The target is SigV, an RNA polymerase sigma factor from Planctomycetaceae, or possibly one domain of it. Its binding site is mostly helical and mixes hydrophobic side chains with polar and charged ones.

Target sequence: MDSQTLGELIDEYAQPLELYARQWSDDAADLVQTAFLKLLEEPTFPSNVKPWLYRVVRNLAFSSLRSTVRRRNREMRHFEQSENWFEHGVDSELDGEKATTVLLELDSRTREVIVAHLWGTLTFEEIAELTHSSSSTVHRRYQNGIQQLRKKLGLSCPTTE

Starting minibinder, 63 residues: PLTEKEKLKIIEKKIKESGKPPTPETIAEAMRELAKEYGVESYANITDEEAWILYILLKHLLQ

The predicted pose of the binder on its target:
Amino acid sequence: MDSQTLGELIDEYAQPLELYARQWSDDAADLVQTAFLKLLEEPTFPSNVKPWLYRVVRNLAFSSLRSTVRRRNREMRHFEQSENWFEHGVDSELDGEKATTVLLELDSRTREVIVAHLWGTLTFEEIAELTHSSSSTVHRRYQNGIQQLRKKLGLSCPTTE
Amino acid sequence: PLTEKEKLKIIEKKIKESGKPPTPETIAEAMRELAKEYGVESYANITDEEAWILYILLKHLLQ
């Protein structure tokens, strides 16, 4: 795989993958870099690179989460991990802060589906495979999550004020 | 291919050029135009509701 193709994949997928991985890991950027290095080491380029990258990142993040949770049970870092997920870009956007808060209030399975589909652009079938669920379950979680986000953000929806 | 920051900049430019306020409808239209121009297929059939939520998240998380 040449450097131009790798650069294009990084440009397209690195930011969505980092957001996805941050659900479980403080080191999301490092995990995403590792996933791209594993892609370079693949003897055969995956036919569907996007779901392949999400699988690798998810596996790395869950492995990291298990190690981190064991250490953090002695240090009470679980609450801080959730807050750190949305620290960036908070300065001047009140609606953005509300969106971040509402997203954190979703059930974790629902939030994963929202981030993977809406931002990560995975199909419901791809997310079902990724999460060992059915497509109908993923679709229902997505629709319920969108409804929750719309209702809460609708109360704070942009006004012409 | 576009980065997420580049997508956000293009979306905001399209809304500004339209002369319309950023509503779910105008944001979705900008995203669908981006899909056609740059081949971002995930935006091609985005709903107004999804577009609004995604736009707010992009603005917050990528600034």

The binder's third helix lies against target Leu118, Trp119 and their surroundings, while its N-terminal end meets the target helix spanning Glu8 to Pro16. Structures and outcomes here are computed, not measured, with each edit's effect inferred from the predicted interface. Each mutant is made from the baseline, the best design so far, and compared with it. Residues belong to the binder unless marked as the target's.

## Mutant 1

Problem: Would swapping the baseline for a mutant with Ile56 to Asn and Leu58 to Tyr improve predicted binding?

Solution: No, it is a setback. Ile56 rests against target Ala99, whereas Asn only grazes target Leu155. Tyr58 keeps leucine's contact with target Trp119, but the binder moves and Glu4 loses its backbone hydrogen bond to target Gln15. Putting a polar amide at a hydrophobic contact may be costly, though neither edit is tested alone.

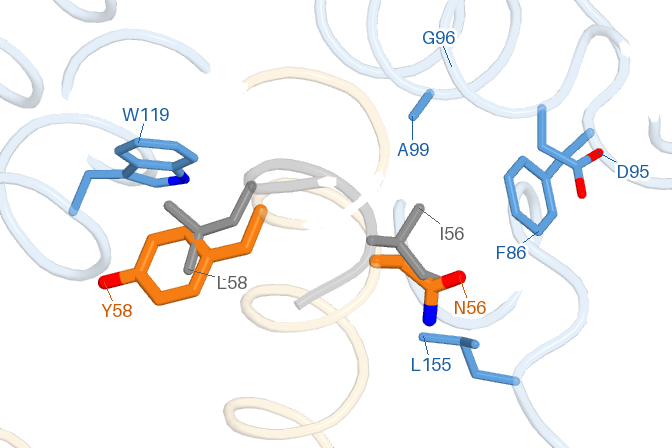
Ile56 to Asn and Leu58 to Tyr (old side chains gray, new ones orange), with target Ala99, Trp119 and Leu155 in blue. The close-ups each come from a single predicted structure, whose polar contacts are dashed; some don't hold up in repeat predictions, and the text doesn't count them.

## Mutant 2

Problem: Gain, loss or no change from Glu4 to Asn?

Solution: A predicted loss. Glu4, in the first helix, touches target Gln15, Pro16 and Trp119, hydrogen bonding to the tryptophan and making a backbone hydrogen bond with the glutamine. Asn keeps only some packing against the tryptophan, and the binder repositions. It is probably too short to span this patch.

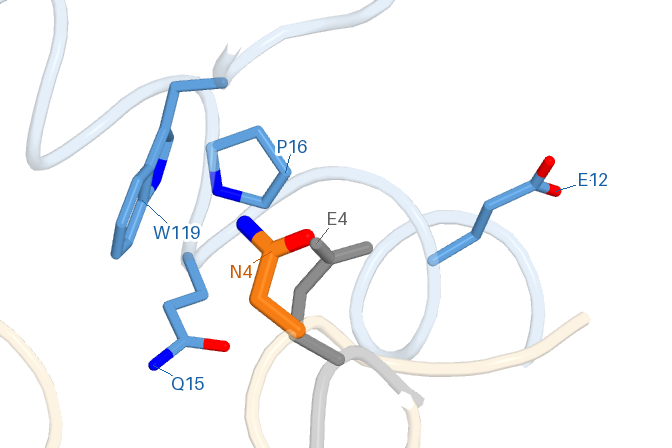
Glu4 to Asn, with target Gln15, Pro16 and Trp119.

## Mutant 3

Problem: Do Glu49 to Ile and Leu54 to Arg improve complementarity at the interface?

Solution: No, modelled binding worsens. Ile49 gives up a salt bridge with target Arg150, although it adds contacts with target Ile146 and Leu155. Arg54 stays against target Trp119 but trades packing with target Leu118 for a hydrogen bond to its backbone. Either the lost ion pair or the new charge among hydrophobic groups could be responsible.

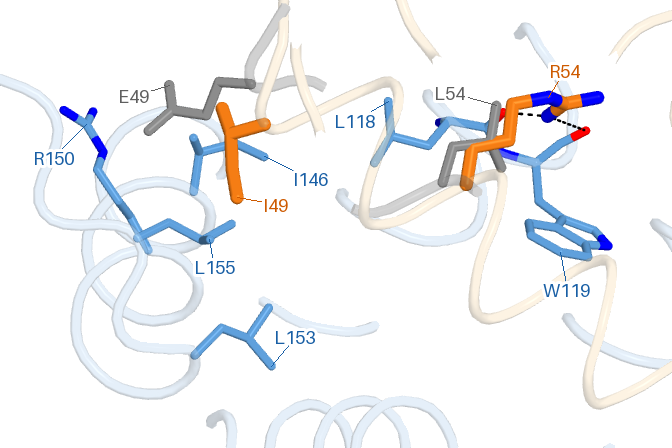
Glu49 to Ile and Leu54 to Arg, with target Leu118, Trp119 and Arg150.

## Mutant 4

Problem: Could Leu62 to Trp and Gln63 to Asn weaken the interaction?

Solution: Yes, they are predicted to weaken it. Leu62 leans on target Trp119, while the bulkier Trp meets target Leu19 instead. Position 63 has no lasting contact either way. Pro1 and Thr3 also lose their target contacts, suggesting a disturbance beyond the edited end.

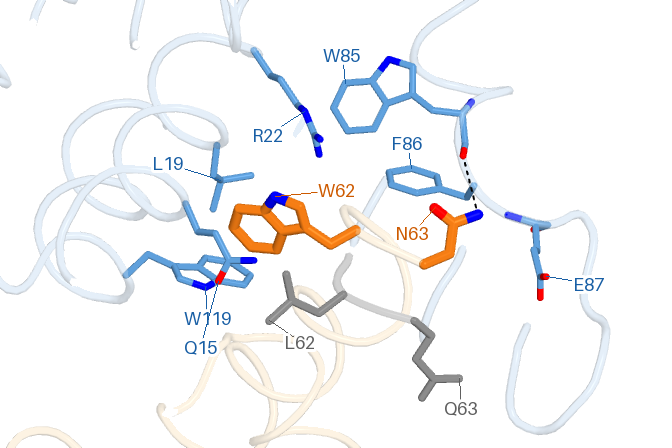
Leu62 to Trp and Gln63 to Asn, with target Leu19 and Trp119.

## Mutant 5

Problem: With Trp52 to Tyr and Leu57 to Trp, is predicted binding stronger or weaker?

Solution: Neither; it is about equal. Tyr52 exchanges target Leu153 and Pro158 for target Leu155 and a hydrogen bond to target Asp95. Trp57 keeps target Trp119 and reaches target Leu103. Contacts lost by Pro1 and Thr3 may offset these additions. The baseline stays.

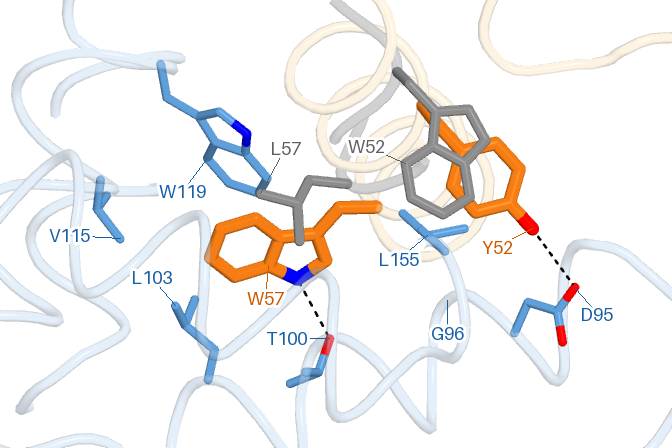
Trp52 to Tyr and Leu57 to Trp, with target Asp95, Leu103, Trp119 and Leu155.

## Mutant 6

Problem: Should we expect Thr3 to Ala to boost binding?

Solution: No, expect a decline. Thr3, in the N-terminal loop, sits against target Asp11. The smaller Ala merely brushes target Gln15, and Pro1 leaves target Glu8. Threonine may help seat this end of the chain.

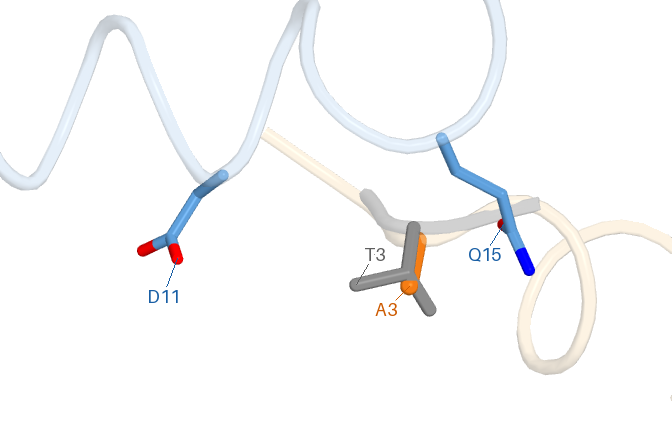
Thr3 to Ala, with target Asp11 and Gln15.

## Mutant 7

Problem: Would the His60 to Leu mutant improve on the baseline?

Solution: No, the prediction is a setback. His60, late in the third helix, touches target Gly96 and Glu97 and hydrogen bonds to target Thr100. Leu retains only the glycine contact, and Pro1, Thr3 and Ile53 lose contacts too. In this baseline, the cost may come from the missing bond, the wider loosening or both.

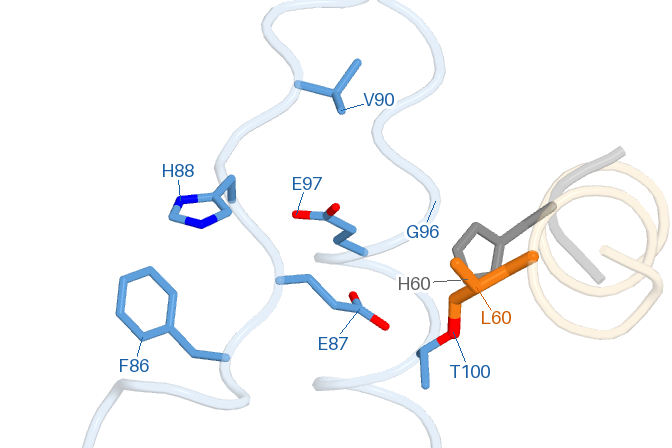
His60 to Leu, with target Gly96, Glu97 and Thr100.

## Mutant 8

Problem: Gain, loss or no change from Ile56 to Leu and Gln63 to Glu?

Solution: No predicted change, so neither is kept. Leu56 preserves the hydrophobic contact with target Ala99, which Leu57 now also touches. Glu63, like Gln, finds no stable partner. The interface chemistry is much as before.

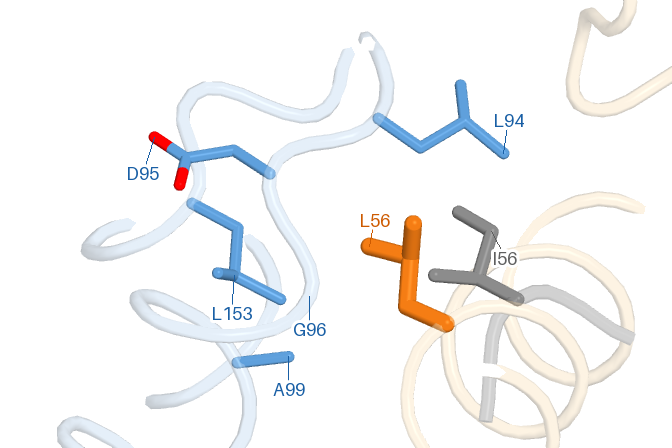
Ile56 to Leu, with target Asp95, Gly96 and Ala99.

## Mutant 9

Problem: Does Leu58 to Met improve complementarity with the target?

Solution: Yes, modelled binding improves, and this mutant becomes the baseline. Both side chains lie against target Trp119, so the contacts alone do not explain the gain. Flexible, unbranched methionine may fit the indole ring more closely, and its sulfur can interact favorably with aromatic rings.

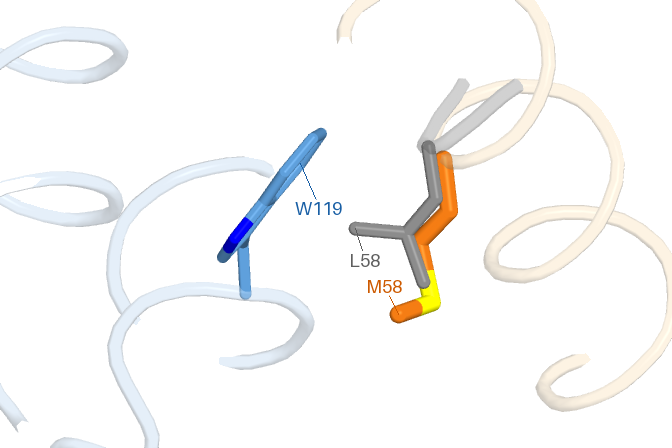
Leu58 to Met, with target Trp119.

## Mutant 10

Problem: Could Glu4 to Gln weaken the interaction?

Solution: Unlikely; it is predicted to stay similar. Gln keeps the backbone hydrogen bond to target Gln15 and still touches target Trp119, though the bond to that ring and the contact with target Pro16 disappear. Matching glutamate's length may be enough here. The baseline retains Glu4.

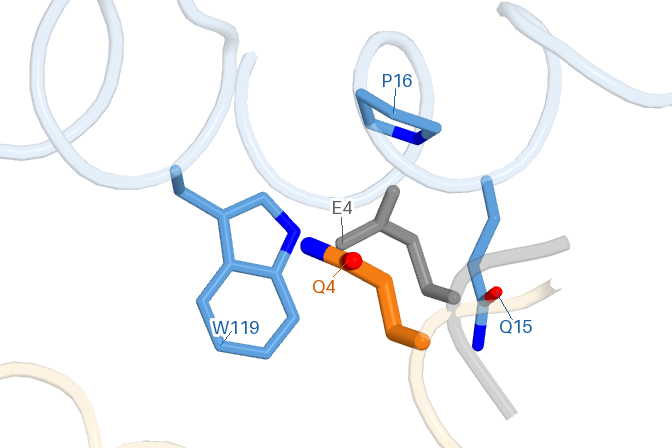
Glu4 to Gln, with target Gln15, Pro16 and Trp119.

## Mutant 11

Problem: Pick the word for predicted binding after Leu57 to Phe and Leu62 to Tyr: stronger or weaker?

Solution: Weaker. Phe57 keeps target Leu103 and Trp119 and adds target Ala99. Tyr62, however, leaves target Trp119 for target Gln15, and Glu4 also loses its hold on the tryptophan. The added rings may disrupt the arrangement around it.

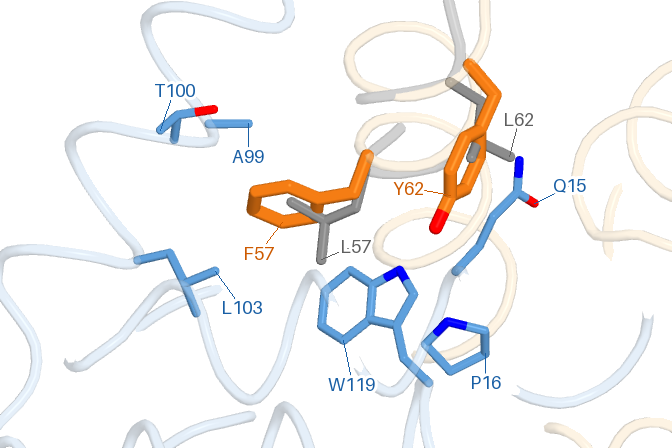
Leu57 to Phe and Leu62 to Tyr, with target Gln15, Ala99, Leu103 and Trp119.

## Mutant 12

Problem: Should we expect Asp48 to Val to boost binding?

Solution: No, expect no change. Neither side chain consistently reaches the target from this part of the third helix, which probably explains why removing the charge matters little. Asp48 stays.

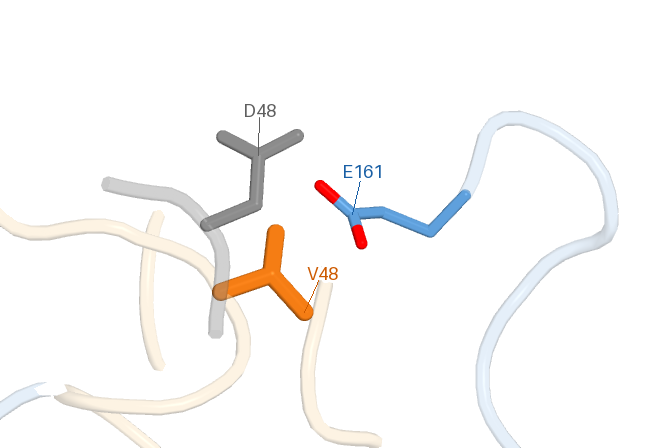
Asp48 to Val, with target Glu161.

## Mutant 13

Problem: Would adopting Glu4 to Tyr and Asp48 to Glu improve predicted binding?

Solution: No, it is a setback. Tyr4 touches target Pro16 and Trp119 and bonds to the latter's backbone, but lets go of target Gln15. Leu61 also parts from the tryptophan. Position 48 remains without a regular partner, making Tyr4 the likelier, though unproven, cause.

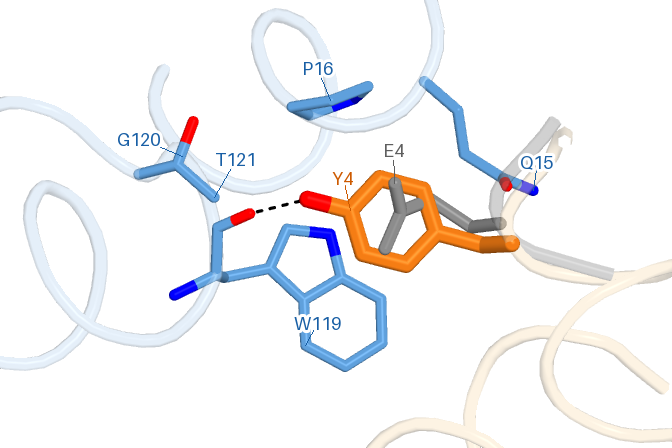
Glu4 to Tyr, with target Gln15, Pro16 and Trp119.

## Mutant 14

Problem: Gain, loss or no change from Trp52 to Tyr and Leu61 to Phe?

Solution: A predicted gain, and both edits join the baseline. Tyr52 touches target Leu155, as Trp52 does in the outgoing baseline. Phe61 keeps target Leu19 and Trp119 while losing target Phe86. Its ring may fill that hydrophobic space better, but no new contact explains the gain, and neither edit can be credited alone.

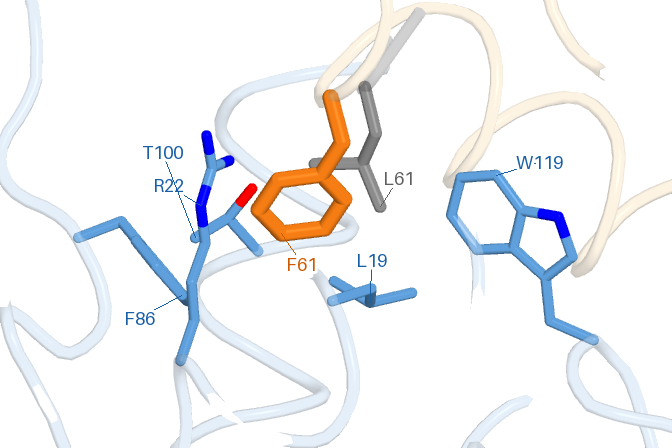
Leu61 to Phe, with target Leu19, Phe86 and Trp119.

## Mutant 15

Problem: Do Lys5 to Glu and Leu34 to Ala improve complementarity?

Solution: No, computed binding is about the same, and neither is kept. Lys5 only skims target Gln15, whereas Glu5 hydrogen bonds to it. Glu4 loses its backbone bond to that same residue, so the changes may cancel. Position 34, in the second helix, makes no persistent target contact.

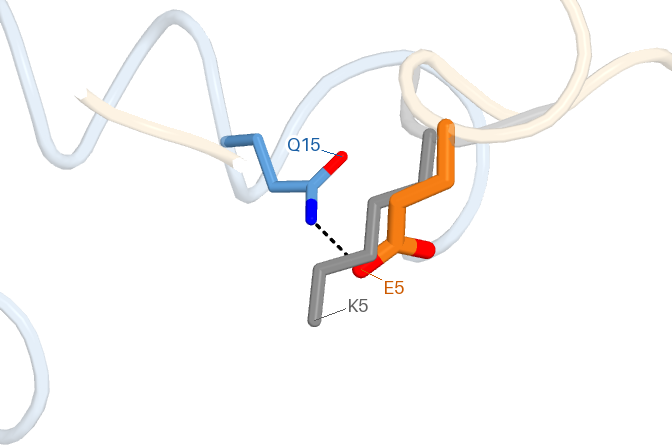
Lys5 to Glu, with target Gln15.

## Mutant 16

Problem: Could Glu4 to Val weaken the interaction?

Solution: Yes, weakening is predicted. Val still touches target Gln15, Pro16 and Trp119, but the hydrogen bonds are gone. Packing alone appears insufficient at this position.

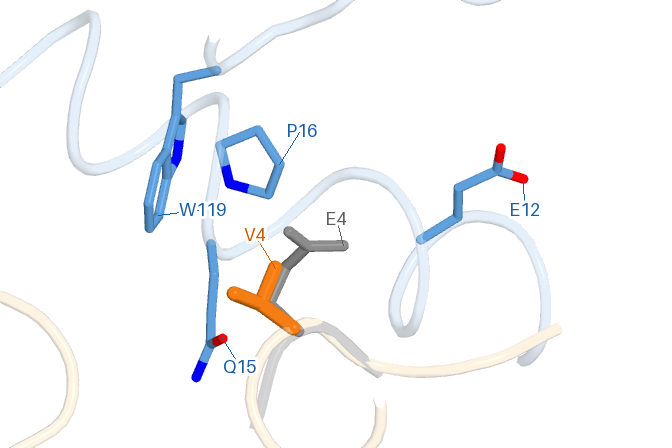
Glu4 to Val, with target Gln15, Pro16 and Trp119.

## Mutant 17

Problem: Is predicted binding stronger or weaker with Glu4 to Gln and Lys5 to Glu?

Solution: Weaker. Glu5 bonds to target Gln15, while Gln4 keeps its neighbors but loses the hydrogen bonds to both target Gln15 and Trp119. Each edit appears in an earlier neutral mutant, where position 4 retains one or the other bond. Losing both may explain the difference.

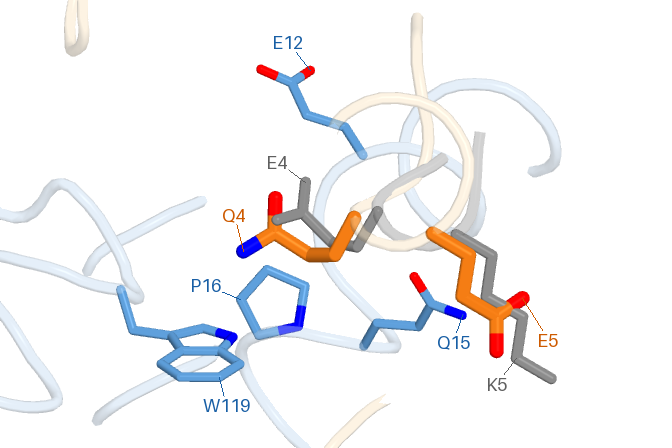
Glu4 to Gln and Lys5 to Glu, with target Gln15, Pro16 and Trp119.

## Mutant 18

Problem: Should we expect His60 to Leu to boost binding in the current baseline?

Solution: No, expect no change, so His60 stays. The bond to target Thr100 disappears, the binder settles differently, and Ile56 leaves target Ala99. Leu60 now finds target Val90, a hydrophobic contact that may supply compensation missing in mutant 7.

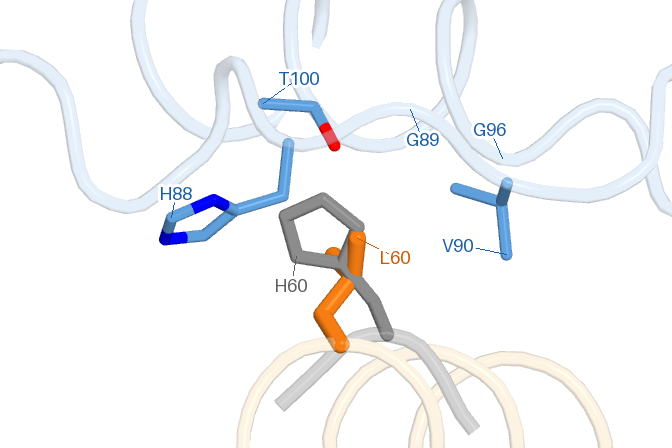
His60 to Leu, with target Val90 and Thr100.

## What the target wants

The best design is mutant 14, carrying Trp52 to Tyr, Leu58 to Met and Leu61 to Phe. It is predicted to bind far better than the start, with a confidently modelled interface.

Final sequence: PLTEKEKLKIIEKKIKESGKPPTPETIAEAMRELAKEYGVESYANITDEEAYILYILMKHFLQ

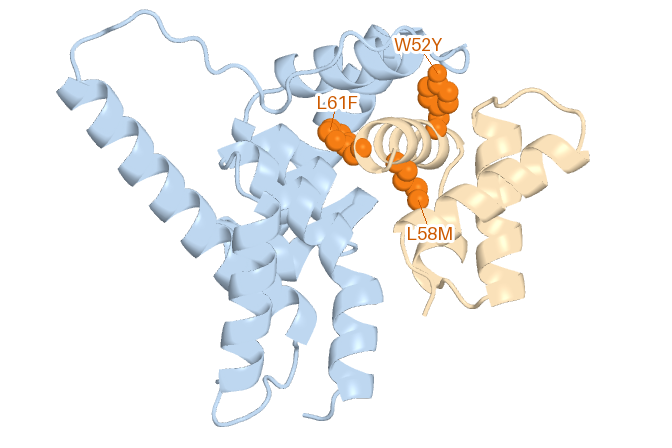
The final complex, with the target pale blue, the binder pale orange and side chains that differ from the start as orange spheres.

The predictions favor a hydrophobic helix face around target Trp119, formed by Leu54, Leu57, Met58, Phe61 and Leu62. Met58 helps on its own, while Phe61 and Tyr52 help as a pair. Ile53 extends the face toward target Leu118, Ile146 and Leu149, and either Ile or Leu at position 56 suits target Ala99.

They also favor polar anchors around that face. Position 4 does best with glutamate's reach and hydrogen bonding, with Gln tolerated as a lone edit. Thr3 meets target Asp11, Glu49 pairs with target Arg150, and the untested Glu50 bonds to target Tyr142. His60 bonds to target Thr100, though its importance depends on the surrounding sequence.

The models disfavor Asn or Val at position 4 and Ala at 3. On the less certain evidence of paired edits, they also argue against Tyr at 4, Asn at 56, aromatic rings at 62, and Ile49 combined with Arg54. Edits at positions 34, 48 and 63, which lack stable target contacts, show no predicted benefit.